The nanobody covers a mostly helical surface of its target, a PIN domain-containing protein, along with neighbouring loops and a short stretch of strand. Nonpolar side chains lie among acidic and basic ones across this patch.

Target sequence: MQQVLIDACGWVACIDAKLNIDQAMETLLGPCEWLLLPSVFDELNRLQEDRGRAKPLLLNMLEAKSTRVEDESRSHTDDALLSHAQEHGCAVLTVDTELKRRLYEANVQVIEVRQNNRLHLIDSL

Starting nanobody: QLQLVESGGGLVQAGGSMRLSCAASRNISDLWMGWHRQAPGKQRELVAKIDLGWTRYADSVKGRFTISRDNTKNTVYLQMNSLKVEDTAVYYCAAADFGLFTFYWGQGTQVTVSS

Here is the predicted structure of the unmutated complex.
């Protein structure tokens, strides 16, 4: 089963684009499991606080859909995403330019939200 | 809107079995479905989930509990075997509709496991 690590900015971009994220992921990758690092969820909670209740990030739905995974590297979130993706062969959902470059150069599949408000696998930088 | 109604809870001896049912008011074949529980003084926790055709379980119930779905009856089940006193909780059915960005809860059903 394909596994996808969710980066905080990737989730925010999907919510802001009003994507049916579940269906979009299935269309792109087939059946897949979403993985959630503790540091990513902590970042999303901080972002939710900053946005206020009028701009929900729907974190209860993300938490319900995702499988929590431990960050064994104990490093910065971007490093943990890369390390976990390399170890377990996961794709990563992100729109962070520097993280995308690092993942792509490491041959990790990257999923991003583009200007057409759809998910794409990166085929070039 | 989606209404979820749990049933099948009650009192059971430790080591026993019980099946919970969650009847939905409409078709659930394309929804994420889950069971959560909340013990007295504790936070609500995910117990089991089913998505399309694959399932996941909390470590504390793995091998003892089974989630299943009957799409013709719009019903989700939780089969609970080898029950322990620590399984005592209110059990809630949940659904997520990512097309409508909506999360639904049932009212809950009490499960009490006596020693």
């Amino acid at each position: 089963m394909q596994q996808v690590l969710i980066d905080a900015c990737g989730w925010v971009a999907c919510i802001d684009a009003k994507l049916n994220i579940d269906q979009a992921m299935e269309t792109l990758l087939g059946p897949c499991e979403w993985l959630l690092l503790p540091s990513v969820f902590d970042e999303l909670n901080r972002l939710q606080e900053d946005r206020g209740r009028a701009k929900p990030l729907l974190l209860n739905m993300l938490e319900a859909k995702s499988t929590r995974v431990e960050d064994e590297s104990r490093s910065h979130t971007d490093d943990a995403l890369l390390s976990h993706a390399q170890e377990h062969g996961c794709a990563v959902l992100t729109v962070d330019t520097e993280l995308k470059r690092r993942l792509y150069e490491a041959n990790v599949q990257v999923i991003e939200v583009r200007q057409n408000n759809r998910l794409h696998l990166i085929d070039s930088l | 809107q989606l209404q979820l109604v749990e049933s099948g809870g009650g009192l059971v001896q430790a080591g026993g079995s019980m099946r919970l049912s969650c009847a939905a008011s409409r078709n659930i074949s394309d929804l994420w479905m889950g069971w959560h529980r909340q013990a007295p003084g504790k936070q609500r926790e995910l117990v089991a989930k089913i998505d399309l055709g694959w399932t996941r379980y909390a470590d504390s119930v793995k091998g003892r509990f089974t989630i299943s779905r009957d799409n013709t009856k719009n019903t989700v089940y939780l089969q609970m075997n080898s029950l322990k006193v620590e399984d005592t909780a209110v059990y809630y059915c949940a659904a997520a509709d990512f097309g409508l960005f909506t999360f639904y809860w049932g009212q809950g059903t009490q499960v009490t496991v006596s020693s």

All structures and shifts in binding below are computed, and none has been checked by experiment. Numbering runs sequentially along each chain and follows no antibody scheme. Each variant is made from, and compared with, the parent sequence, meaning the best design up to that point.

## Variant 1: W32K

Binder W32, in CDR1, rests against target A64 and K65 and hydrogen-bonds to the A64 backbone. All told, the W32K variant is predicted to bind much more weakly. It yields no reliable bound arrangement, so there are no new contacts to read. A lysine probably cannot replace the broad indole surface, and it would bring positive charge close to target K65.

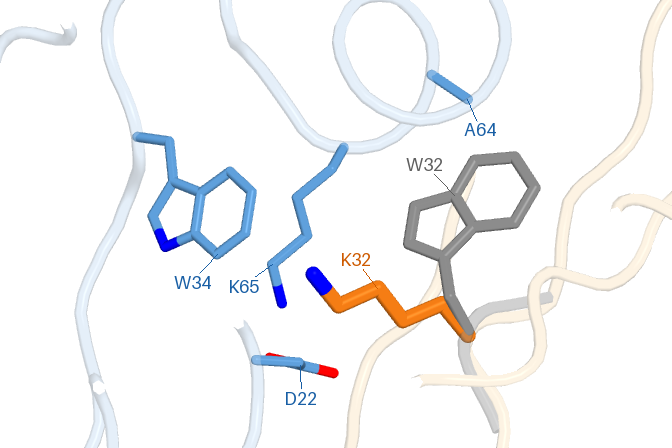
W32K overlaid on the parent pose, with the old side chain gray, the new one orange, and target D22, W34, A64 and K65 blue. The close-ups each come from a single predicted structure, whose polar contacts are dashed; some don't hold up in repeat predictions, and the text doesn't count them.

## Variant 2: F98H

In CDR3, binder F98 nestles among target D22, W34, M61 and K65. For F98H, the model expects binding to fall sharply, and the nanobody can no longer be placed with confidence. Histidine keeps a ring but is smaller and more polar, which likely suits the greasy surface of W34 and M61 poorly.

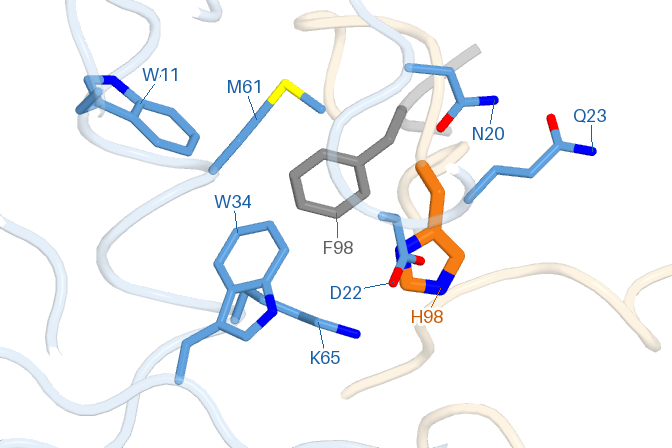
F98H overlaid on the parent pose, among target residues including D22, W34, M61 and K65.

## Variant 3: D51E+G99S

Binder D51, in CDR2, lies against target K65 and forms a salt bridge with it, close to the like-charged target D22. G99, in CDR3, only grazes target N20. Computed for D51E+G99S: far weaker binding, with no dependable pose. The longer acid may upset the salt bridge geometry, or serine may restrict a turn that needs glycine. The two effects cannot be separated here.

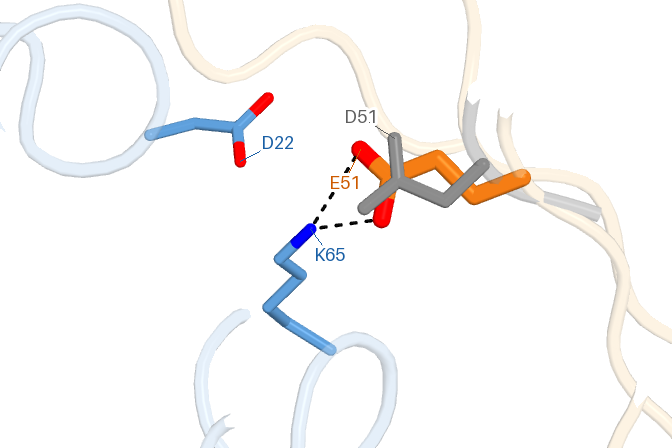
D51E beside target D22 and K65.

## Variant 4: W54Y

W54, in the binder's CDR2, lies across target M1 and E33. Carrying W54Y, the binder is predicted to bind worse than the parent sequence. Tyrosine still reaches M1 but trades E33 for target P31. The larger tryptophan ring presumably covers this stretch of strand better.

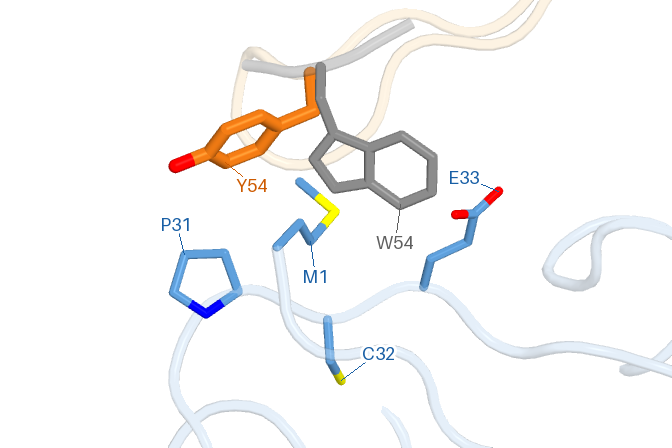
W54Y with target M1, P31, C32 and E33.

## Variant 5: D97G

Binder D97, in CDR3, makes only glancing contact with target M61. In silico, the D97G variant's affinity declines steeply, and no trustworthy complex emerges. So slight a contact does not explain the loss. One possibility is that glycine loosens the loop that presents the neighbouring F98.

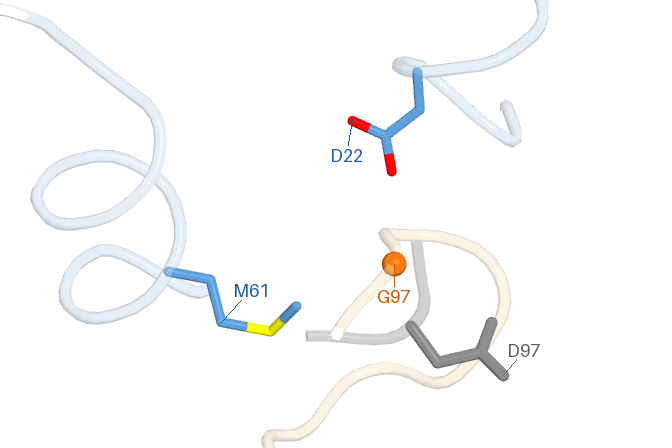
D97G near target D22 and M61.

## Variant 6: R56N

R56, in the binder's CDR2, forms a salt bridge with target E33. All told, the R56N variant binds much more weakly in the prediction, and its position on the target is uncertain. Asparagine is short and neutral, so losing that charge pair is the likely cause.

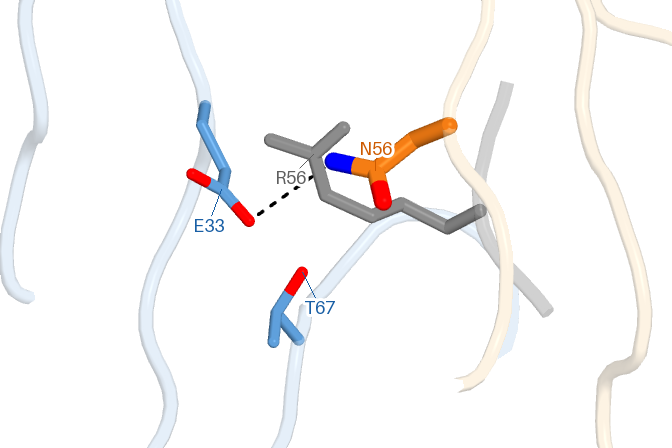
R56N with target E33 and T67.

## Variant 7: G99N+F101E

Both changes fall in CDR3, where G99 brushes target N20 and F101 leans on the target loop residues K18, L19 and L58. For G99N+F101E, binding is expected to drop a long way. No convincing pose is found. A carboxylate would plausibly be costly to bury against leucines, although replacing the glycine could also contribute.

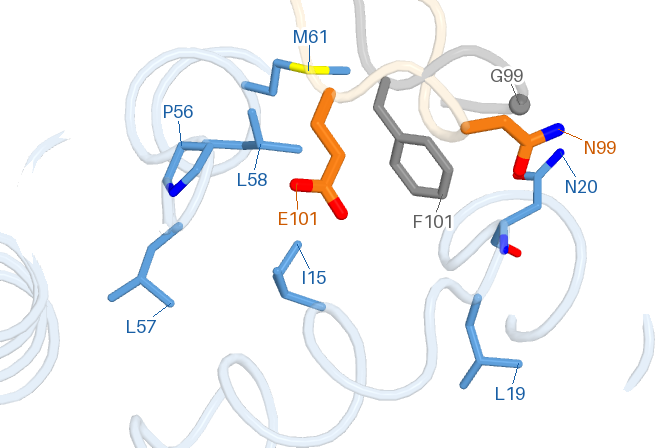
G99N+F101E overlaid on the parent pose, near target residues including I15, L19, N20 and L58.

## Variant 8: K49Q+F103T

Binder K49, in CDR2, hydrogen-bonds to the backbone of target A64, K65 and S66, while F103, in CDR3, covers target M61 and A64. Computed for K49Q+F103T: much weaker binding, without a well-defined complex. Glutamine lacks the charge that suits carbonyls at the end of a helix, and threonine offers little nonpolar surface. Either loss, or both, could be responsible.

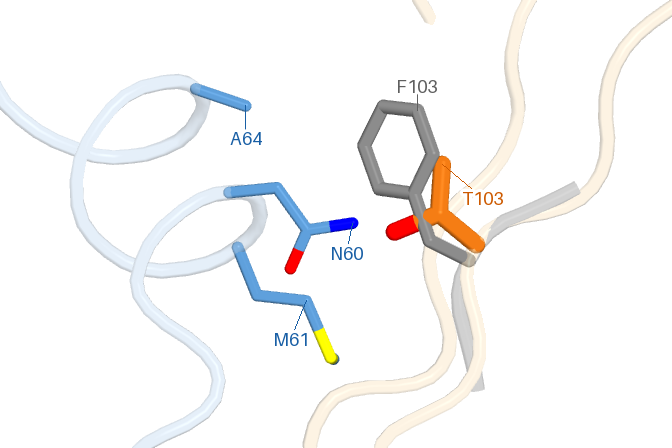
F103T overlaid on the parent pose, with target N60, M61 and A64.

## Variant 9: F101R

The parent sequence is still the starting nanobody, whose F101 contacts target K18, L19 and L58. Carrying F101R, the binder is modelled as binding better, and the change is carried forward.

Arginine stays against K18 and L58, adds contact with target I15, and hydrogen-bonds to the backbone of I15 and L19. Its aliphatic stem seems to take over the ring's packing while its tip reaches carbonyls to which phenylalanine cannot donate a hydrogen bond.

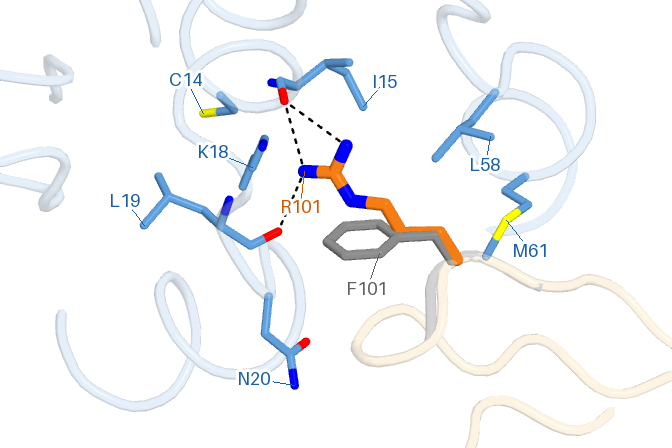
F101R among target residues including I15, K18, L19 and L58.

## Variant 10: R101Y

Binder R101 now engages the backbone of target I15 and L19 and lies along I15, K18 and L58. In silico, affinity with R101Y falls far below that of the parent sequence, and the binding mode is unresolved. Tyrosine can donate a hydrogen bond, but a hydroxyl on a rigid ring probably cannot reproduce the reach of arginine's several donors. R101 stays.

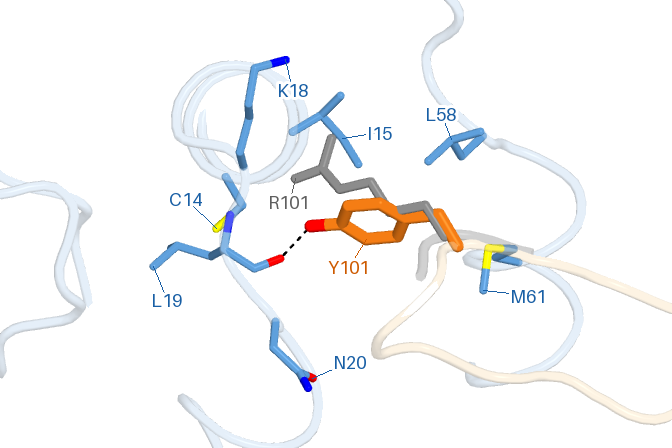
R101Y with target residues including I15, K18, L19 and L58.

## Variant 11: D30N+F103L

Binder D30, in CDR1, is at the very edge of contact with target D22, and F103 sits on target M61 and A64. All told, the D30N+F103L variant is predicted to bind more strongly, so both changes join the parent sequence.

N30 remains marginal to D22, while L103 settles against target N60. Removing an acid near D22 may ease repulsion, and leucine may fit this helix more comfortably. Neither change is tested alone, so the gain belongs to the pair.

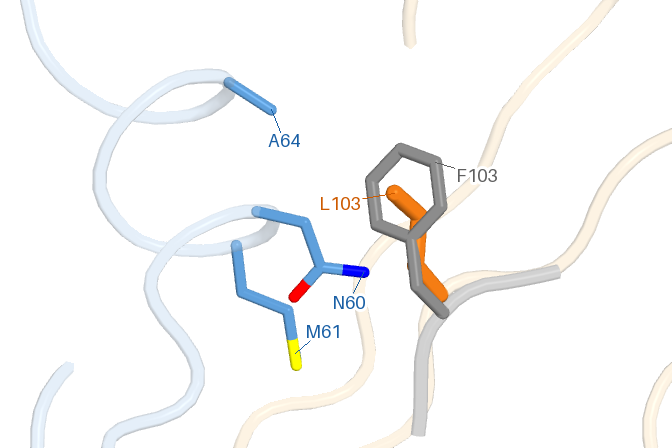
F103L beside target N60, M61 and A64.

## Variant 12: R101F

This change restores the starting residue in the updated parent sequence, replacing the arginine that bonds to the backbone of target I15 and L19. For R101F, the model expects binding to fall substantially. Phenylalanine returns to its contacts with target K18, L19 and L58, without the hydrogen bonds or the I15 packing. That supports the idea that those interactions give arginine its advantage, and R101 is retained.

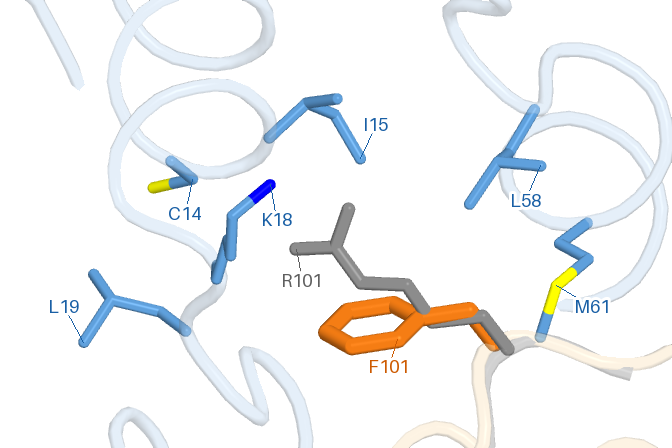
R101F with target C14, I15, K18, L19, L58 and M61.

## Variant 13: F98M

Binder F98 occupies the space bounded by target D22, W34, M61 and K65. Computed for F98M: far weaker binding to the target.

Methionine keeps D22, M61 and K65 and picks up target I21, but no longer meets W34. Elsewhere, binder A96 gains contact with K65 while binder D51 loses its salt bridge to that lysine. Taken with F98H, this suggests that the site needs both nonpolar character and the shape of a phenyl ring, so F98 remains.

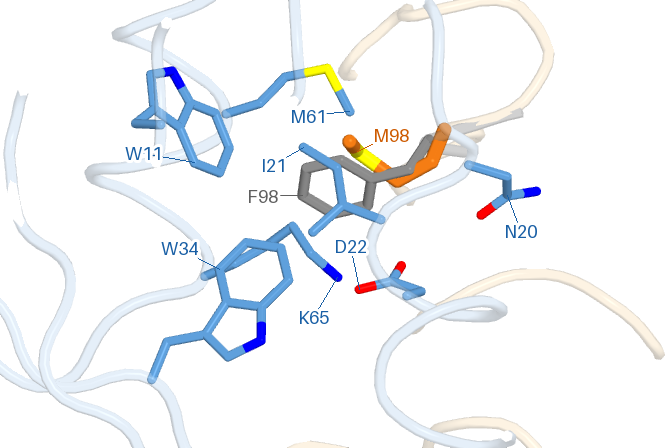
F98M among target residues including I21, D22, W34, M61 and K65.

## Variant 14: L52R

L52, in the binder's CDR2, rests on target E26, part of an acidic helix face. Carrying L52R, the binder is expected to bind better than the parent sequence, and the change is kept.

Arginine preserves the packing against E26 and adds a salt bridge to target D22. It also comes near the positive target K65, but the favourable charge pairing apparently outweighs that repulsion.

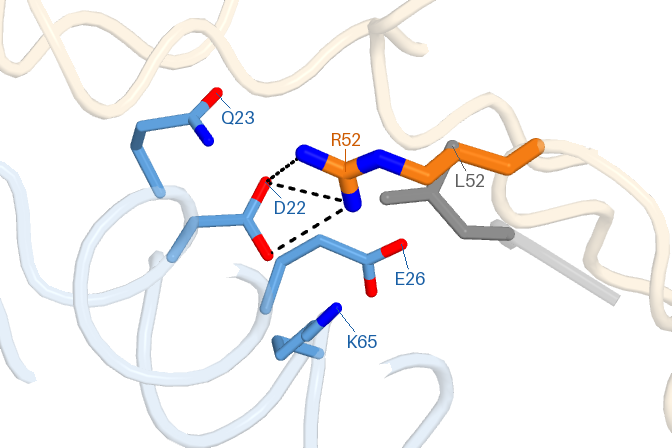
L52R with target D22, Q23, E26 and K65.

## Variant 15: A96V+L103I

In the binder's CDR3, A96 just skims target M61 and L103 contacts target N60. In silico, the A96V+L103I variant's affinity declines greatly, and neither change is adopted.

Both new side chains press on M61, and position 103 gives up N60. Two beta-branched residues may crowd the methionine or distort the base of the loop, though the contacts alone do not show which change does the damage.

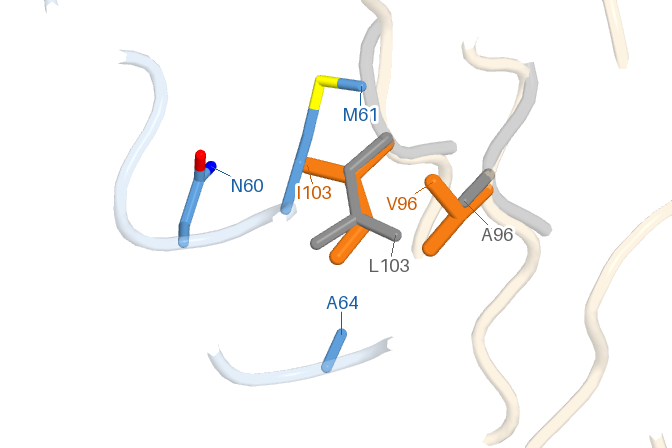
A96V+L103I near target N60, M61 and A64.

## Variant 16: D51L

Binder D51 pairs with target K65 while sitting near the negative charge of target D22. All told, the D51L variant is computed to bind much more weakly, leaving the parent sequence as it is.

Leucine cannot form the salt bridge and scarcely reaches target E26. Binder R52 loses both D22 and E26, and binder W32 comes off target A64. New contacts appear from binder W32, H36 and R56 to target D22, A64 and E33 respectively, but they evidently do not compensate. D51 may therefore both hold K65 and help position R52.

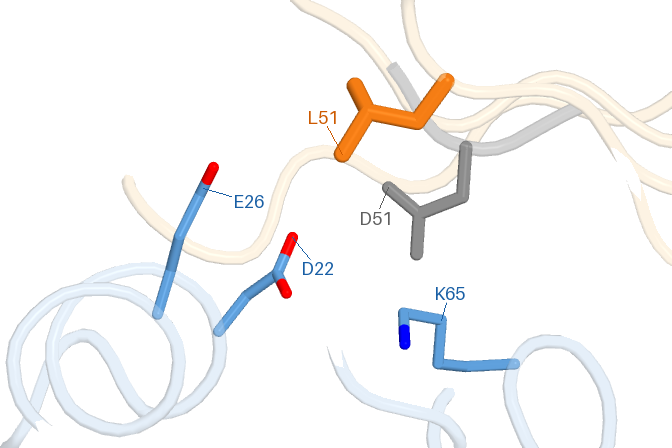
D51L with target D22, E26 and K65.

## The resulting design

The best design overall is variant 14, which carries D30N+L52R+F101R+F103L relative to the start. It is predicted to bind far better than the starting nanobody, and its interface is modelled with confidence.

Final nanobody: QLQLVESGGGLVQAGGSMRLSCAASRNISNLWMGWHRQAPGKQRELVAKIDRGWTRYADSVKGRFTISRDNTKNTVYLQMNSLKVEDTAVYYCAAADFGLRTLYWGQGTQVTVSS

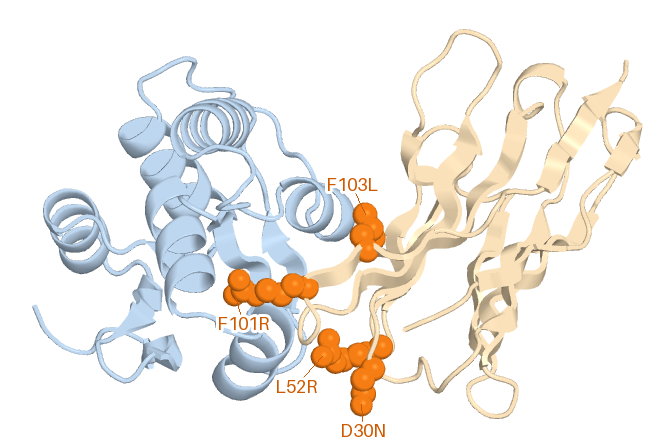
The whole final complex, with the target pale blue, the binder pale orange, and side chains that differ from the start as orange spheres.

## What this target wants from a binder

The predictions favor large aromatic side chains at three binder positions: W32 against target A64 and K65, F98 beside target W34 and M61, and W54 over target M1 and E33. At position 101 they prefer arginine to phenylalanine or tyrosine, probably because it combines packing with hydrogen bonds to the backbone of target I15 and L19.

In CDR2 they favor matched charges, with binder D51 facing target K65, R52 facing target D22, and R56 facing target E33. The best design also has K49 bonding to target T67 and the backbone of K65 and S66, L103 against target N60, a neutral N30, and glycine at 99. Support for these last four is less direct, since each position is only changed as part of a pair.

The changes to avoid, by the same predictions, are shrinking the aromatic anchors or making them more polar, removing a salt bridge partner, and putting beta-branched residues at 96 and 103 together. Sparse contact is no guarantee that a position is free to vary, as the large predicted loss with D97G shows.